# Side-chain swaps in a minibinder against an adenylate kinase family enzyme

The target is an adenylate kinase family enzyme from Pseudonocardiaceae.

Target sequence: MTPAPPRRVWVLGGSASGKTTFATEFAAVAGARHVELDRLHWQRDWTPRPAAELRAELGTALREPTWVVDGQYAVAVDDFAATADCVVWLDPPLRVSWPRLLRRTIRRYVRREELWASGNRETLRSVVGPRSILWFALRLRRRIEEANQRLFDELDGTGPVLVRSRTSDPAALARRIGRGDVG

Starting binder sequence: GEDEALEKLLKELKKRGVDADSEEFRKEAVKFVKQAFKNNGLEGFIDSAPDLFKDLYAFVDFNYRRLLRQ

Predicted structure:
């Protein structure tokens, strides 16, 4: 007997894991509301939104019967992740995630035009110091993996089906899960 | 390193009774993330590396607020 397709999905993963791609596709396939936690959590100048406001807005959004949340800020996870039908951890191999992250980081830095006014090659090299960025990103990746494993351990047995996937094609995974294929 | 600095911050916040969901903790987490960028020579990259900033914040936010609740 096949269980009903999940209607309430929470997506975890680092910034280059394909969370938003997964969530966008799941929302399309399942007719689900897509809630992007980064947009709710951050105000200007790296100011976190007050917890009460985030909880209220998220609680309103998640009254709908079908939704997909992408992100893992703890104030949201603690109150709402156990109410999902399925929690998906996108954990692609480093060969997939790291080039995406590095490319986005360098591209954004290069597009800050005040740094490029002269076209100075020495300035460019200080901006794209890849060893510093590389080592920071690698250390962070390991910390995130450890954190997500602990989160999965905490969620185990609390209600949601837990799926860890190393997929390089999060849209295809979203379509499979939207059809009820959580295996 | 940063792990020791974060553990020291958490110990101080716990001693002061700071709620893990409080504005105070979240602001201190932001300060910690900014300092971690500075300590790694990445202060000039903060606005150019929003993905890395957010990932480190989420790691701090999730992993350490549980400890404040204890």

Every structure and effect described here is computed, with none measured by experiment.

Trial 1. Y57L replaces a tyrosine on binder helix 4 that rests against the target's H41, W42, P48 and Y73. The swap is predicted to weaken binding greatly, so the starting sequence remains the working design. Leucine reaches only W42, suggesting that this largely aromatic patch needs a broad ring to cover it.

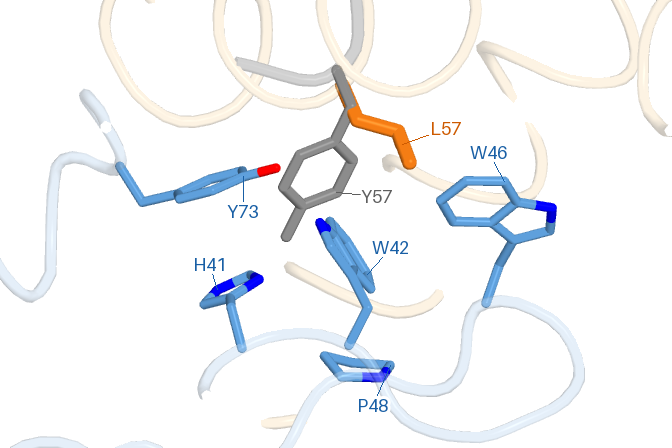
Y57L, with the old side chain gray, the new one orange and target H41, W42, P48 and Y73 blue. In every panel, a dashed line is a polar contact in that particular model; a bond that most other predictions lack is treated as absent in the text.

Trial 2. N63V changes a helix 4 asparagine that hydrogen-bonds to target R150. The variant is predicted to bind far more weakly and is dropped. It cannot be placed reliably on the target. Valine's side chain cannot accept a hydrogen bond and fits helices rather poorly, either of which could contribute.

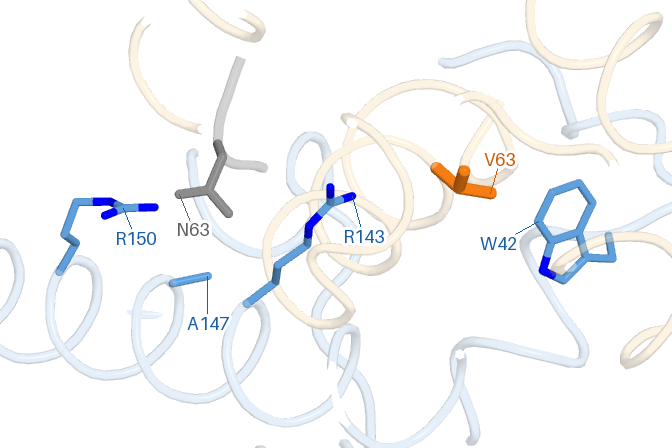
N63V laid onto the earlier pose, with target R143, A147 and R150.

Trial 3. E2W+E23W+N63I alters binder E2, salt-bridged to target R139; E23, which grazes target P50 and A51; and N63, the partner of target R150. Predicted binding falls sharply, and the swaps are discarded. With no dependable pose, the cause is unclear, though this again puts a branched hydrophobic residue at position 63.

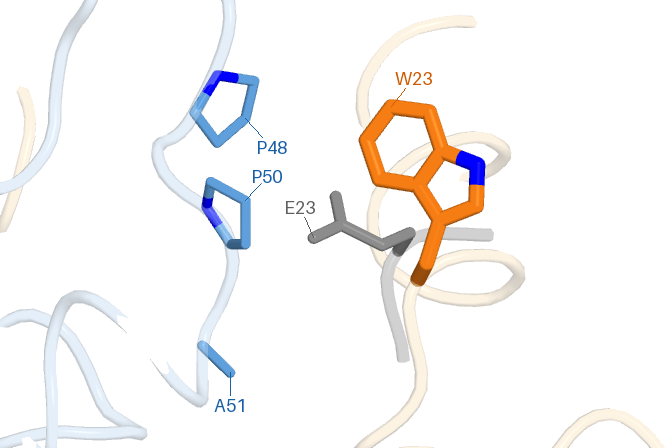
E23W laid onto the earlier pose, with target P48, P50 and A51.

Trial 4. K54R exchanges a helix 4 lysine that lies along target W42 and W46 and forms a salt bridge with target D38. This is predicted to strengthen binding, and R54 joins the working design. Arginine touches the same residues, here without the salt bridge, while binder F53 gains contact with W42. Its flat, charged end may suit the tryptophan rings better than lysine's does.

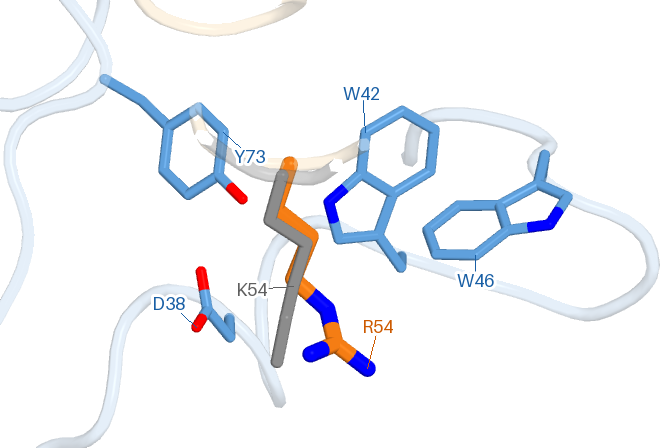
K54R with target D38, W42, W46 and Y73.

Trial 5. F53M+R54Y+D61I changes helix 4, where F53 and R54 meet target W42 and W46, R54 also meets target D38, and D61 hydrogen-bonds to the backbone of target A74. The combination is predicted to bind much more weakly and is set aside. The binder docks differently, with its Y54 now against target L101, T105, I133 and L140, and its M53 and I61 making only glancing contact. The original residues probably help fix the orientation, but their roles cannot be separated here.

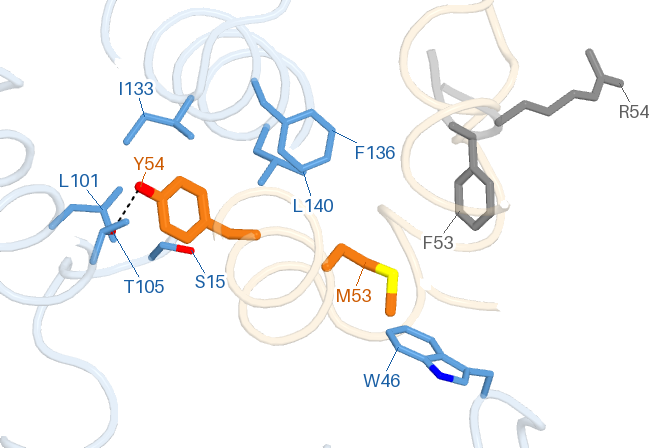
R54Y and F53M, with the old binder laid onto the new pose, beside target W46, L101, T105, I133 and L140.

Trial 6. D55E+R65L+R66E involves three charged residues on helix 4. D55 hydrogen-bonds to the backbone and side chain of target S15, R65 pairs with target D78, and R66 with target D78 and E154. Modelled binding is far weaker, so none is kept. No reliable pose emerges. Removing positive charge beside an acidic patch is a plausible cause, as is lengthening a closely fitted aspartate.

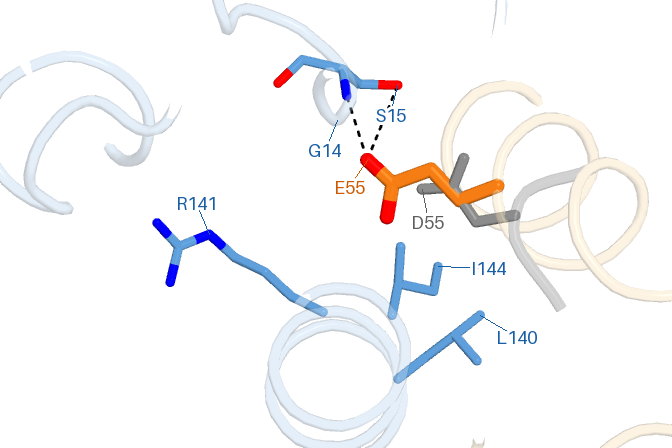
D55E with target G14, S15, L140 and I144.

Trial 7. Y57M returns to the tyrosine that spans target H41, W42, P48 and Y73. A large loss of affinity is predicted, and tyrosine stays. Like leucine, methionine retains only W42. Together the two swaps suggest that hydrophobic character cannot stand in for the ring's size and shape.

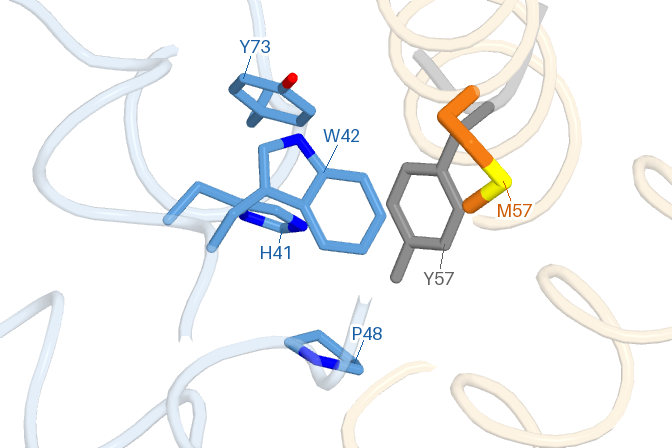
Y57M with target H41, W42, P48 and Y73.

Trial 8. R65F replaces an arginine that touches target A74 and V75 and pairs with target D78, while sitting near the target's positive R55. The swap is predicted to weaken binding severely and is left out. Phenylalanine finds no lasting partner, so the lost salt bridge and packing probably outweigh any relief from charge repulsion.

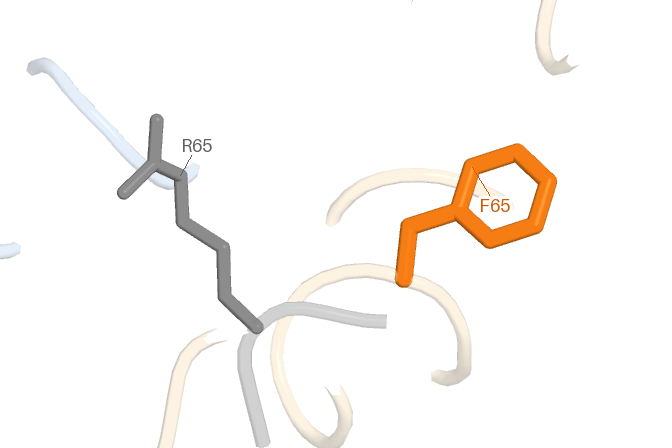
R65F, with the old binder laid onto the new pose.

Trial 9. V30Y+F45L+S48F spans binder helices 2 and 3. V30 sits against target W42 and P48, F45 against target T105, S126 and I133, and S48 only brushes the surface around target Y109. The variant is expected to bind far more weakly, leaving the working design unchanged. Y30 adds target W46 and T47, and F48 reaches target Y109, R112 and T123, but L45 keeps only S126. Lost packing at 45 or extra bulk elsewhere may be responsible; new contacts alone do not ensure improvement.

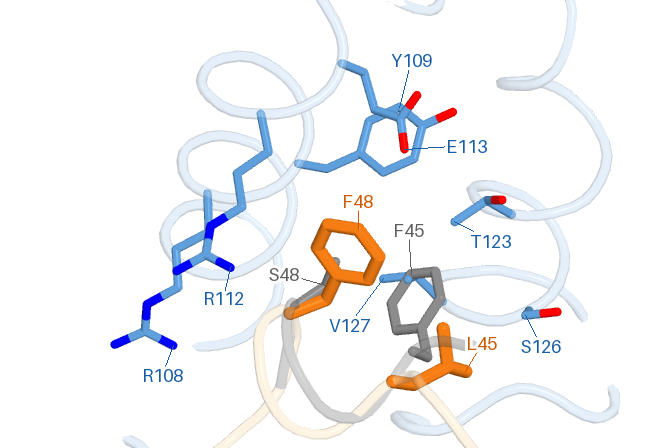
S48F and F45L with target Y109, R112, T123 and S126.

Trial 10. V30L adds one carbon to the valine beside target W42 and P48. Binding is predicted to weaken greatly, and valine is retained. Leucine holds no consistent contact, the binder shifts, and its D3 and D21 lose their salt bridges to target R143 and R55. This site appears to prefer a compact side chain.

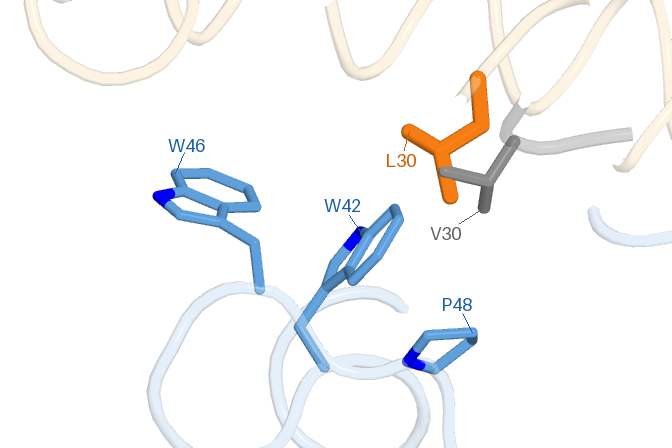
V30L with target W42, W46 and P48.

Trial 11. R26L+V30Y+I46M changes that valine along with R26 on helix 2, which lies over target P48, P50 and A51, and I46 on helix 3, which touches target W46. The result is predicted to bind much more weakly and is rejected. M46 still meets W46, but L26 and Y30 disengage as the binder shifts. This fits a size limit at position 30 without isolating it.

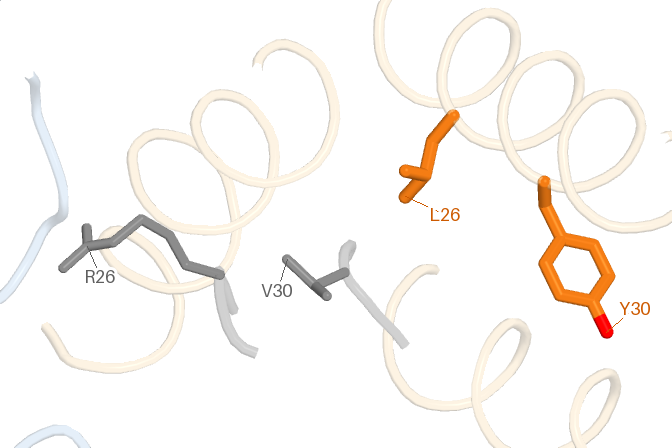
R26L and V30Y, with the old binder laid onto the new pose.

Trial 12. F62R replaces a helix 4 ring nestled against target A74, A147 and L151. It is predicted to weaken binding, so phenylalanine remains. Arginine hydrogen-bonds to target N148 and the A147 backbone but loses L151, and binder R66 loses its bridge to target E154. The new bonds probably do not repay the cost of placing a charge on a hydrophobic patch.

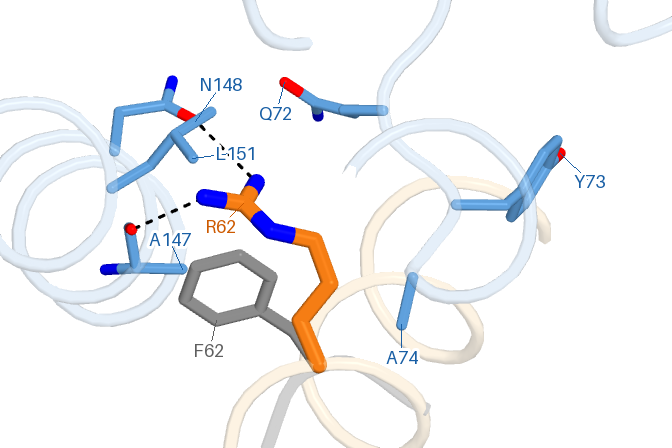
F62R with target A74, A147, N148 and L151.

Trial 13. D19S+A36S+A58S puts serine at a loop position and a helix 2 position, neither in steady contact with the target, and at helix 4's A58, which touches target Y73. This variant is predicted to bind more tightly and becomes the working design. S58 hydrogen-bonds to the backbone of target Q72, S36 skims target F136, and S19 stays free. The new bond may help, though no single swap can be credited.

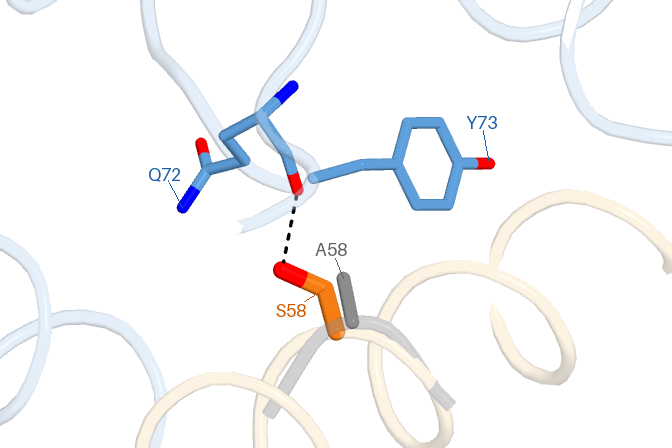
A58S with target Q72 and Y73.

Trial 14. D61E lengthens the aspartate that touches target A74 and hydrogen-bonds to its backbone. The swap is predicted to strengthen binding and is carried forward. Glutamate contacts both A74 and V75 on the target and bonds to the backbone of each. The extra reach likely lets its carboxylate engage the amide groups there more fully.

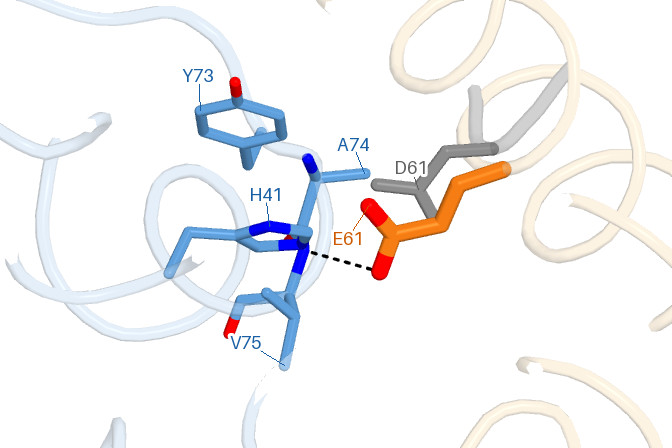
D61E with target Y73, A74 and V75.

Trial 15. R26Q removes the charge from an arginine now resting on target P48 and P50. Predicted binding is about the same, and the working design keeps arginine. Glutamine holds P48 and trades P50 for a hydrogen bond to the backbone of target R49, perhaps an even exchange.

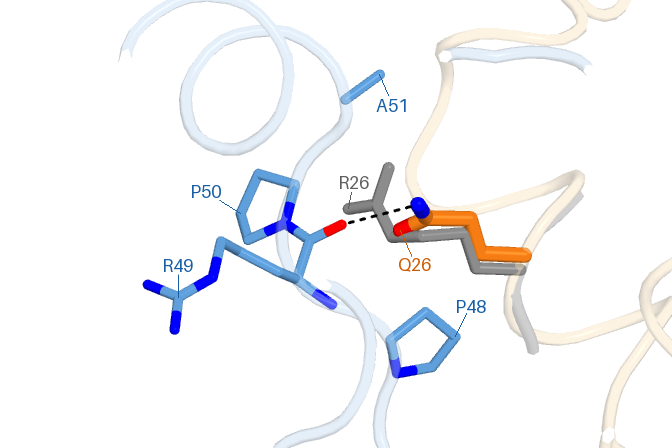
R26Q with target P48, R49 and P50.

Trial 16. L42M alters a helix 3 leucine lying against target V128, S132, I133 and F136. Binding is predicted to be essentially unchanged, so leucine stays. Methionine keeps I133 and F136, which may be the hydrophobic contacts that matter most here.

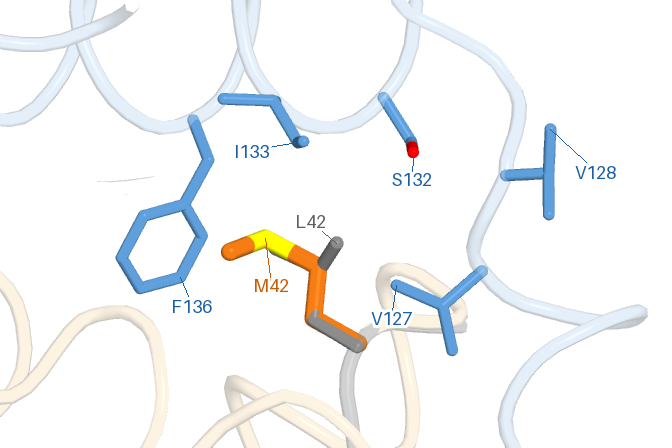
L42M with target V128, S132, I133 and F136.

The best design overall carries D19S+A36S+K54R+A58S+D61E. It is predicted to bind far more tightly than the start, with a confidently modelled interface.

Final binder sequence: GEDEALEKLLKELKKRGVSADSEEFRKEAVKFVKQSFKNNGLEGFIDSAPDLFRDLYSFVEFNYRRLLRQ

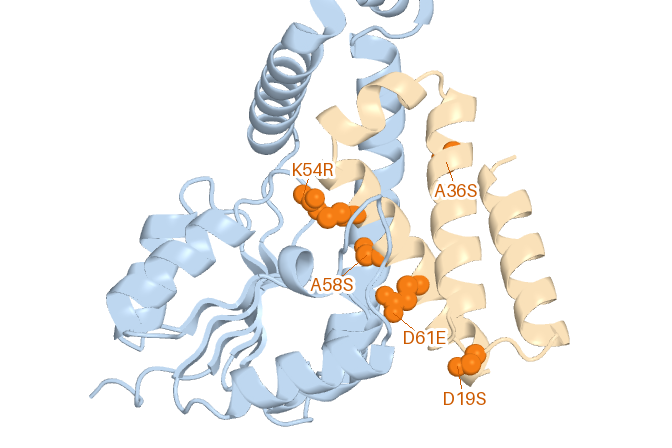
The final complex, with the target pale blue, the binder pale orange and the swapped side chains as orange spheres.

The predictions favor a binder anchored by helix 4: tyrosine at 57 to span target H41, W42, P48 and Y73; arginine at 54 beside target D38, W42 and W46; and glutamate at 61 to reach the backbone of target A74 and V75. They also favor keeping phenylalanine at 62, asparagine at 63, arginine at 65 and, on helix 2, a compact valine at 30. Support for binder F45, F53, D55, S58 and R66 is less direct, coming only from combined swaps. Position 26 tolerates glutamine, and 42 tolerates methionine. The changes to avoid are removing the ring at 57, placing a positive charge at 62, making 63 or 65 hydrophobic, and adding bulk at 30.